# Shaping a minibinder against a Mycoplasma nuclease

The target is a nuclease from Mycoplasma, or possibly one domain of it. Its site is a mostly helical surface where aromatic side chains lie among lysines and other polar residues.

Target sequence: MKWLKLIPLLSIPLSTLSCTVNFSQYSKYKLNSYFVADGDTIYAYIDKVKVGIRFYGIDTPETKKSNNSVADLENFFAQKAKAEVIKLLNKQPIKIVKITEDKYKRWVCKVFSNNDKDIALHLLESGLARVKYISKSRKNINYWTNNYENIQYLNELKKSENQAKTTKKGLWFYGERKVFYKK

Starting binder, with three helices: MKQKLSPEEQDDMKVAVRYLTAAANKELGLSMSDADRLLVADPSPESVKSAAKMLIHLIKKIA

Modelled complex:
């Protein structure tokens, strides 16, 4: 008995490769209802489950900090960021792209207004956020990415942040250290 | 001695006034827009203090 072993050569059509380059691997959702909690967080019901949604790749100033003047400036910019998100979303339907979950089971998402404005990029351009929680460095294993789509997004985030820095918009008018007060 | 506010500082003043007015309206039981209700839905003494300090700082620059 002779066995003929055929190993089929896997060929990928050129049109398939082009489609793969344009395909996003991430799930997309349309949300008709949500609640803005702060500058980088909203809540929504998805399949009747309340889900916390964090904006991917940014950090906004924190609320309820210490009583010193640096903490007061941070808390003020936290409220300014929240107000801007409320304005941008304008109680209209939004789209989200789920990237991952954090350790608290919150969804980490890109969030788009009804006019397809990326909320994170807008906050960065306005000087109401900084780039954080996304890294090309494996030293930051919790926020590390080697995914091409996410690396391109990191480049967009940095571009928007740099625009605000160079024009001294928002928190950059006062300085990052004065607004993002540790502790 | 007196200074004009930058466009950024003028915006900060408007935001501070809006926040303090919304917080006061909530405390007094006065009518509020839905956006203002969301803005102050969970205010803290620290948030009110921060808005007041920003407003005082900006007023002192133009007074």
């Amino acid at each position: 008995m002779k066995w003929l072993k055929l190993i089929p050569l896997l060929s990928i059509p050129l049109s398939t490769l082009s489609c793969t380059v344009n395909f996003s691997q991430y799930s997309k959702y349309k949300l008709n209802s949500y609640f803005v909690a702060d500058g980088d967080t909203i809540y929504a019901y998805i399949d009747k489950v309340k889900v916390g949604i964090r904006f991917y790749g940014i950090d906004t100033p924190e609320t309820k900090k210490s009583n010193n003047s640096v903490a007061d400036l941070e808390n003020f910019f936290a409220q300014k960021a929240k107000a801007e998100v409320i304005k941008l979303l304008n109680k209209q339907p939004i789209k989200i792209v789920k990237i991952t979950e954090d350790k608290y089971k919150r969804w980490v998402c890109k969030v788009f207004s009804n006019n397809d404005k990326d909320i994170a990029l807008h906050l960065l351009e306005s000087g109401l956020a900084r780039v954080k929680y996304i890294s090309k460095s494996r030293k930051n294993i919790n926020y590390w990415t080697n995914n091409y789509e996410n690396i391109q997004y990191l480049n967009e985030l940095k571009k928007s942040e740099n625009q605000a820095k160079t024009t001294k918009k928002g928190l950059w008018f006062y300085g990052e250290r004065k607004v993002f007060y540790k502790k | 001695m007196k200074q004009k506010l930058s466009p950024e500082e003028q915006d900060d003043m408007k935001v501070a006034v809006r926040y303090l007015t919304a917080a006061a309206n909530k405390e007094l039981g006065l009518s509020m827009s839905d956006a203002d209700r969301l803005l102050v839905a969970d205010p803290s003494p620290e948030s009110v203090k921060s808005a007041a300090k920003m407003l005082i700082h900006l007023i002192k620059k133009i007074a």

Every structure and outcome here is a model's prediction, and none has been tested by experiment.

## Helices 2 and 3

The binder's Leu38, in helix 2, rests against target Ile86 and makes a backbone hydrogen bond to target Lys82. Does L38E leave predicted affinity unchanged?

Result: No, predicted affinity rises sharply, and the edit is carried forward. Glu38 keeps both contacts, reaches target Phe35 and Val36, hydrogen-bonds to the latter's backbone, and takes over a salt bridge to target Lys91 from binder Asp34. The gain could come from these additions or from removing a leucine that suits this partly polar spot poorly.

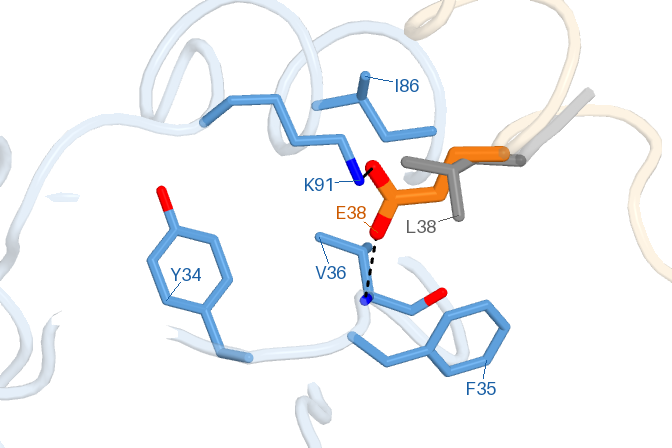
L38E beside target Phe35, Val36, Ile86 and Lys91, with the old side chain gray, the new one orange and target residues blue. Dashes in these pictures mark polar contacts in a single prediction; a bond that most other predictions lack is treated as absent in the text.

The binder's Ser50, in helix 3, sits against target Asp72, Asn75 and Phe76, hydrogen-bonding to the first two. Would one expect S50A to bind less well than the best design so far?

Result: Yes, much weaker binding is expected. The candidate cannot be placed reliably on the target. Alanine is serine without its hydroxyl, so that small polar group probably helps seat the helix.

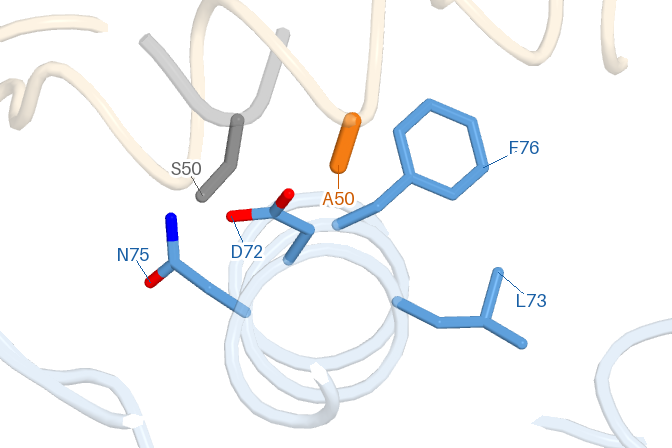
S50A beside target Asp72, Leu73, Asn75 and Phe76.

## Along helix 1

The binder's Arg18 only grazes target Ala83. Would R18V be worth keeping?

Result: Not especially; predicted binding barely changes, and arginine stays. Valine makes no lasting contact. Binder Ser50 loses its hydrogen bond to target Asp72, which suggests that this particular bond is dispensable.

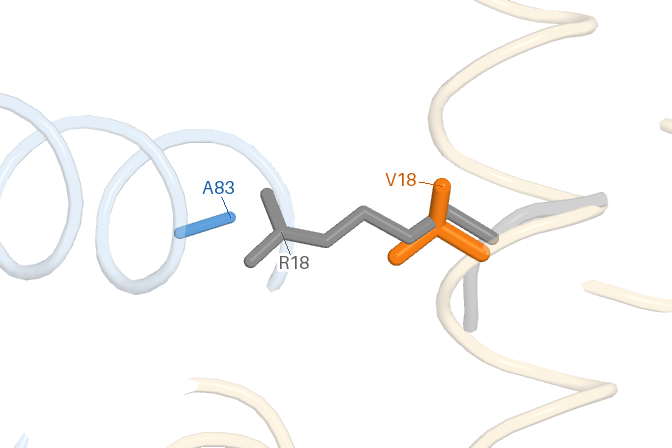
R18V near target Ala83.

The binder's Glu9 lies against target Phe173. E9S: keep or toss?

Result: Toss; modelled binding worsens greatly, and no dependable bound arrangement emerges. Serine gives up both reach and negative charge, and either might matter.

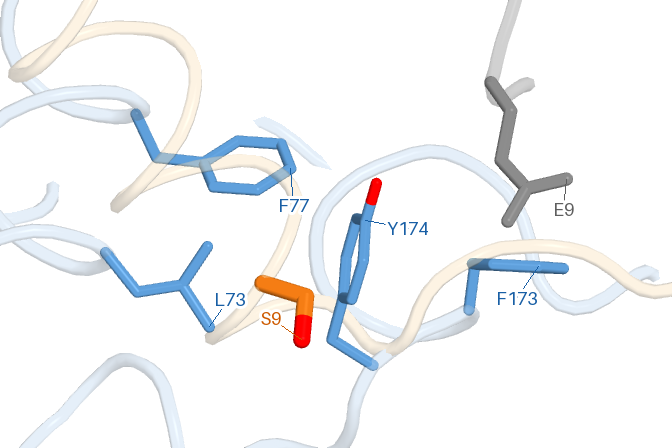
E9S overlaid on the earlier design's pose, near target Leu73, Phe77, Phe173 and Tyr174.

E9K puts a long, positive side chain in place of the same glutamate beside target Phe173. Does predicted binding go up, go down or stay flat?

Result: Down, by a lot. Lysine still touches target Phe173, but binder Ser6 and Glu8 lose hold of that ring. With serine and lysine both faring badly, length alone seems insufficient, and the acidic group probably counts.

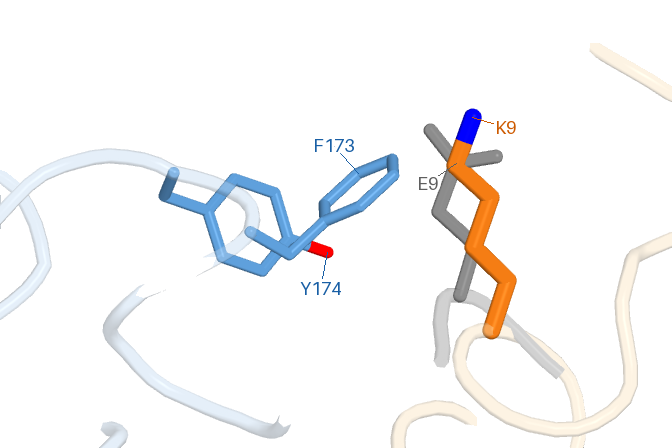
E9K beside target Phe173 and Tyr174.

The binder's Glu8 touches target Lys169 and Phe173 and hydrogen-bonds to the backbone of target Gly170. Is E8W a gain, a loss or a wash?

Result: A large predicted loss, with the binder's placement left uncertain. Tryptophan may be too bulky beside this target loop, and it cannot accept hydrogen bonds as a carboxylate does.

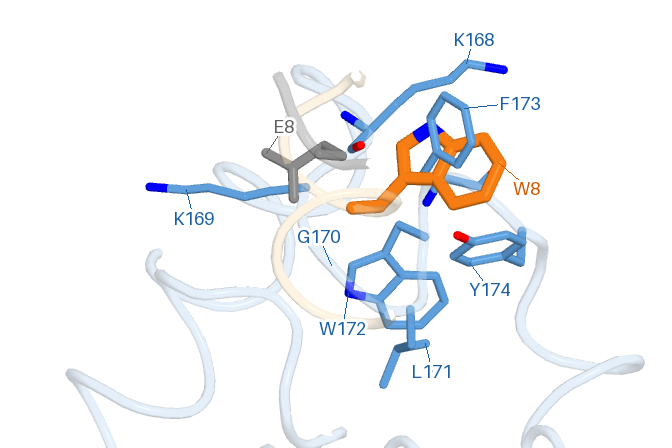
E8W overlaid on the earlier design's pose, near target Lys169, Gly170 and Phe173.

The binder's Tyr19 leans on target Gln79. Does Y19K leave predicted affinity intact?

Result: No, predicted affinity drops steeply, and the model settles on no convincing complex. A flexible, charged chain is probably a poor substitute for the ring's broad packing surface.

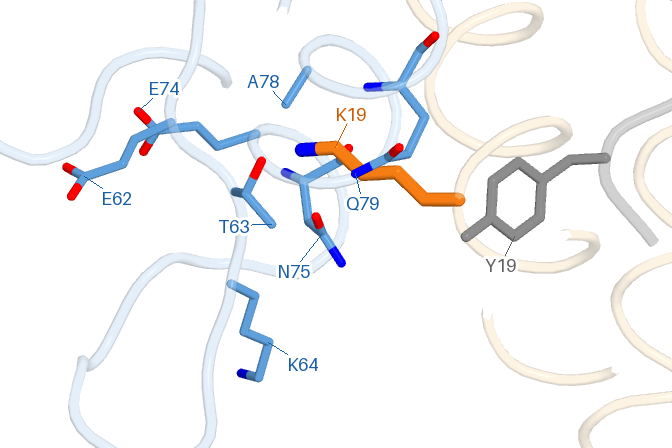
Y19K overlaid on the earlier design's pose, near target Lys64, Asn75, Ala78 and Gln79.

## The loop between helices 2 and 3

The binder's Pro43 has no lasting contact with the target. Would one expect P43E to bind less well than the best design so far?

Result: No, better binding is expected, and the edit is carried forward. Glu43 makes no steady contact either, but its neighbour Asp42 gains a salt bridge to target Lys82, while helix 3 loses hydrogen bonds to target Gln79 and Asp72. Replacing the rigid proline may let the loop adjust, and added negative charge may suit the lysine-rich surface.

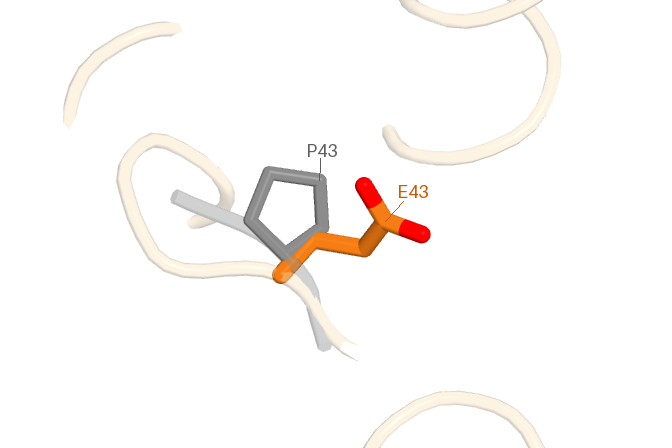
P43E, with no target residue close enough to be drawn.

## The target's central helix and its surroundings

The binder's Val15, in helix 1, touches target Phe76 and Lys80. Would V15F be worth adopting?

Result: Yes, predicted binding improves, and the edit is carried forward. Phe15 keeps those partners and adds target Gln79 and Ala83, although the binder loses touch with target Phe35. The larger ring probably covers helical surface that valine cannot reach.

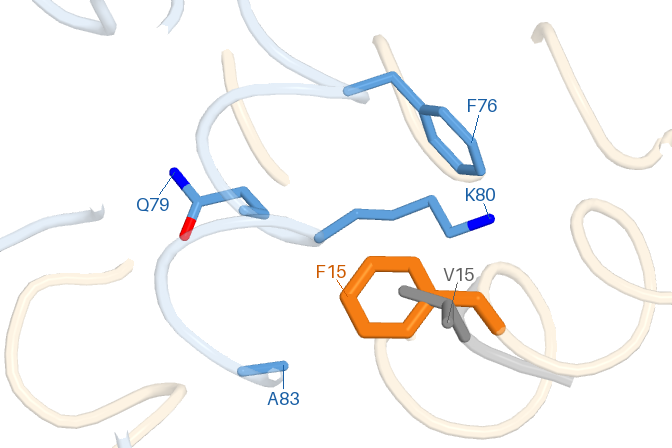
V15F beside target Phe76, Gln79, Lys80 and Ala83.

The binder's Met13, also in helix 1, does not steadily touch the target. M13F: keep or toss?

Result: Either, since modelled binding is about the same; methionine stays. Phe13 finds no target partner, so an added ring apparently needs a surface to meet before it can help.

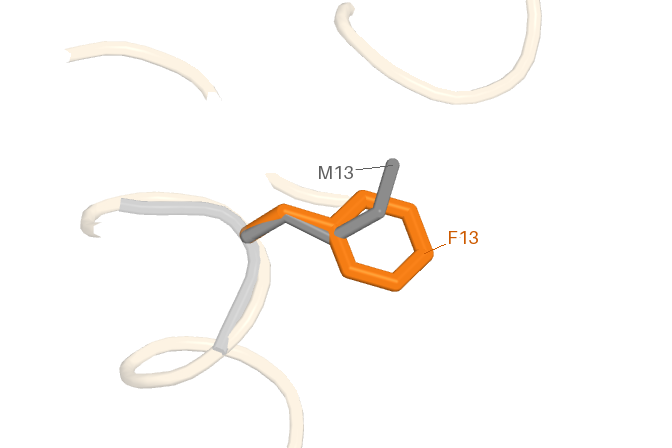
M13F, with no target residue near enough to be shown.

The binder's Leu39, in helix 2, nestles against target Lys82 and Ala83, with a backbone hydrogen bond to the lysine. Up, down or flat: what does L39W do to predicted binding?

Result: Far down. Trp39 reaches target Ile86 and hydrogen-bonds to the backbone of target Gln79, but binder Glu38 loses its packing against target Val36 and its backbone bond to target Lys82. The large ring may push helix 2 out of register, costing more than its new contacts return.

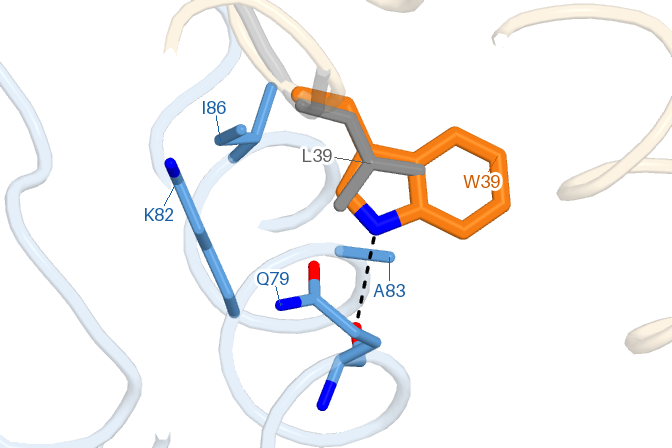
L39W beside target Gln79, Lys82, Ala83 and Ile86.

The binder's Asp11, in helix 1, forms a salt bridge with target Lys80. Is D11L a gain, a loss or a wash?

Result: A predicted wash, and aspartate stays. Leucine loses the bridge and makes no lasting contact. Binder Asp12 also pairs with that lysine, which may explain the tolerance.

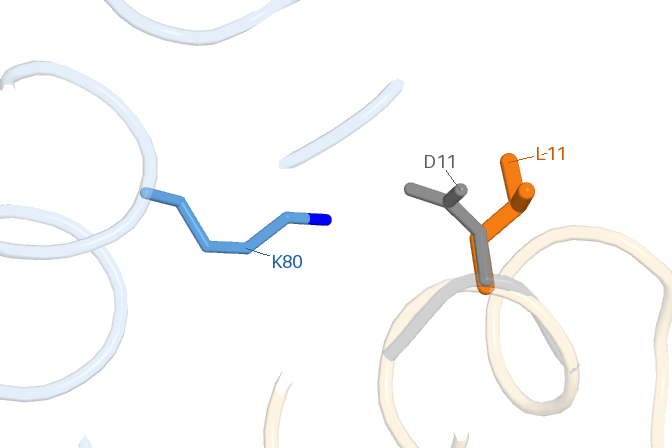
D11L near target Lys80.

The binder's Phe15 now spans target Phe76, Gln79, Lys80 and Ala83. Does F15T leave predicted affinity intact?

Result: No, predicted affinity drops. Like valine, threonine reaches only target Phe76 and Lys80, and binder Ala16 also loses contact with that phenylalanine. Both small, branched residues trail the aromatic one, suggesting that broad nonpolar coverage matters here.

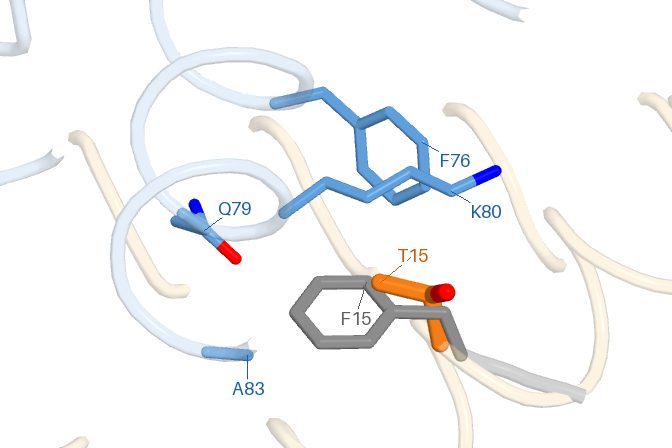
F15T beside target Phe76, Gln79, Lys80 and Ala83.

R18E reverses the charge of binder Arg18, which just brushes target Ala83. Would one expect weaker binding than with the best design so far?

Result: No, comparable binding is expected, and arginine stays. Glu18 has no steady partner, though binder Lys49 gains a salt bridge to target Asp72. Positive, nonpolar and negative residues fare alike here, probably because the position is peripheral.

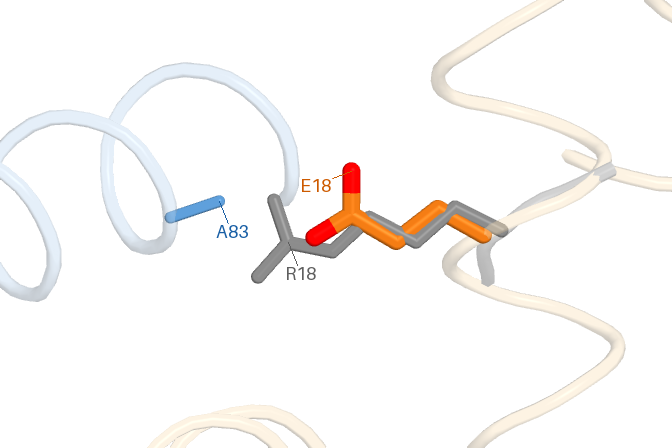
R18E near target Ala83.

## Around target Ile86

The binder's Ala35, in helix 2, makes glancing contact with target Ile86. Would A35S be worth keeping?

Result: Not especially; computed binding hardly moves, and alanine stays. Serine skims the same residue, and its hydroxyl appears to find no target partner.

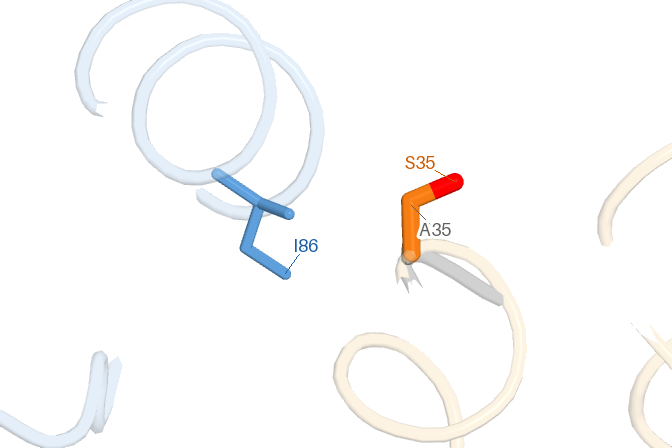
A35S near target Ile86.

A35E puts a longer, charged side chain at that same lightly touching position. Keep or toss?

Result: Either; predicted binding is again similar, and alanine stays. Glu35 lies against target Ile86 and Lys87, but binder Glu38 and Ser50 give up some contacts. The changes may cancel, or may all be of little weight.

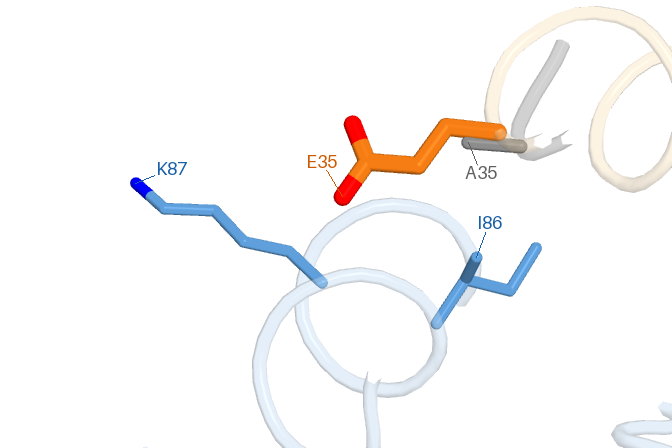
A35E beside target Ile86 and Lys87.

The binder's Glu38 touches target Val36 and Ile86, hydrogen-bonds with target Val36 and Lys82, and pairs with target Lys91. Does E38A send predicted binding up or down, or leave it flat?

Result: Flat, and glutamate stays. Alanine keeps only the contact with target Ile86, while binder Asp34 resumes its bridge to target Lys91. The large gain from L38E may therefore owe more to removing leucine than to glutamate's bonds, although the design has since changed at binder positions 15 and 43.

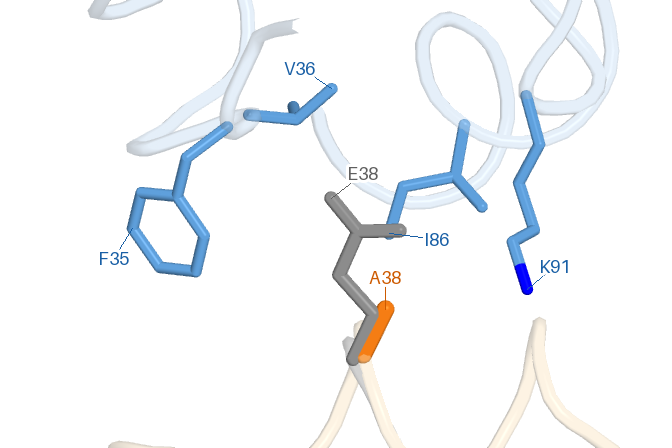
E38A beside target Phe35, Val36, Ile86 and Lys91.

## Around target Asp72

The binder's Lys53, in helix 3, lies against target Asp72 and forms a salt bridge with it. Is K53L a gain, a loss or a wash?

Result: A wash in the prediction, and lysine stays. Leucine has no lasting target contact, and binder Ala16 and Ser50 lose some packing. The bridge probably adds little, as is common when water competes for the charges.

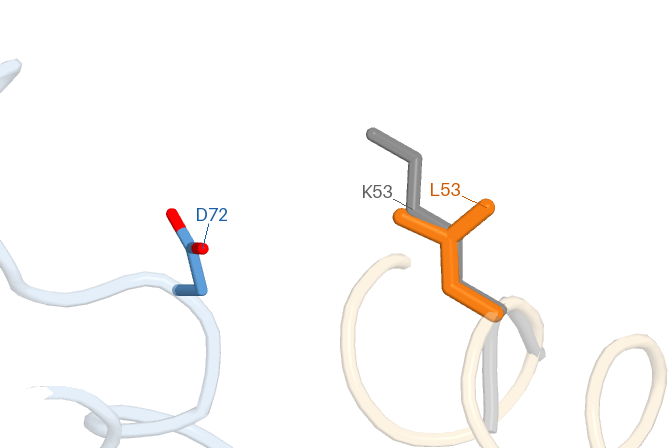
K53L near target Asp72.

## The whole interface

The best design overall carries L38E, P43E and V15F. It is predicted to bind far better than the starting design, and its interface is modelled with confidence.

Final sequence: MKQKLSPEEQDDMKFAVRYLTAAANKELGLSMSDADRELVADESPESVKSAAKMLIHLIKKIA

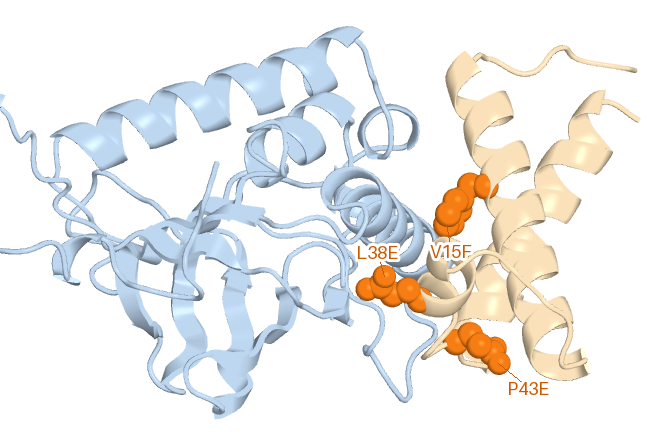
The final complex, with the target pale blue, the binder pale orange and the side chains changed by V15F, L38E and P43E as orange spheres.

What does this target want from a binder? At the centre, the predictions favor aromatic packing from helix 1: Phe15 across target Phe76, Gln79, Lys80 and Ala83, and Tyr19 against target Gln79. Beside target Phe173 they favor glutamates at binder positions 8 and 9. They also favor a small hydroxyl side chain at binder position 50, although its hydrogen bonds do not persist in the final model. Binder Asp12, Ala16 and Met54 touch target Phe76 too, but no candidate tests them.

Near target Lys82 and Ile86, the predictions favor leucine over tryptophan at binder position 39, glutamate over proline at 43, and glutamate or alanine at 38. Binder positions 11, 13, 18, 35 and 53 tolerate the single edits tried, even those that remove a salt bridge.

The predictions argue against bulky rings at binder positions 8 and 39, small side chains at 15, leucine at 38, and giving up the acid at 9, the ring at 19 or the hydroxyl at 50.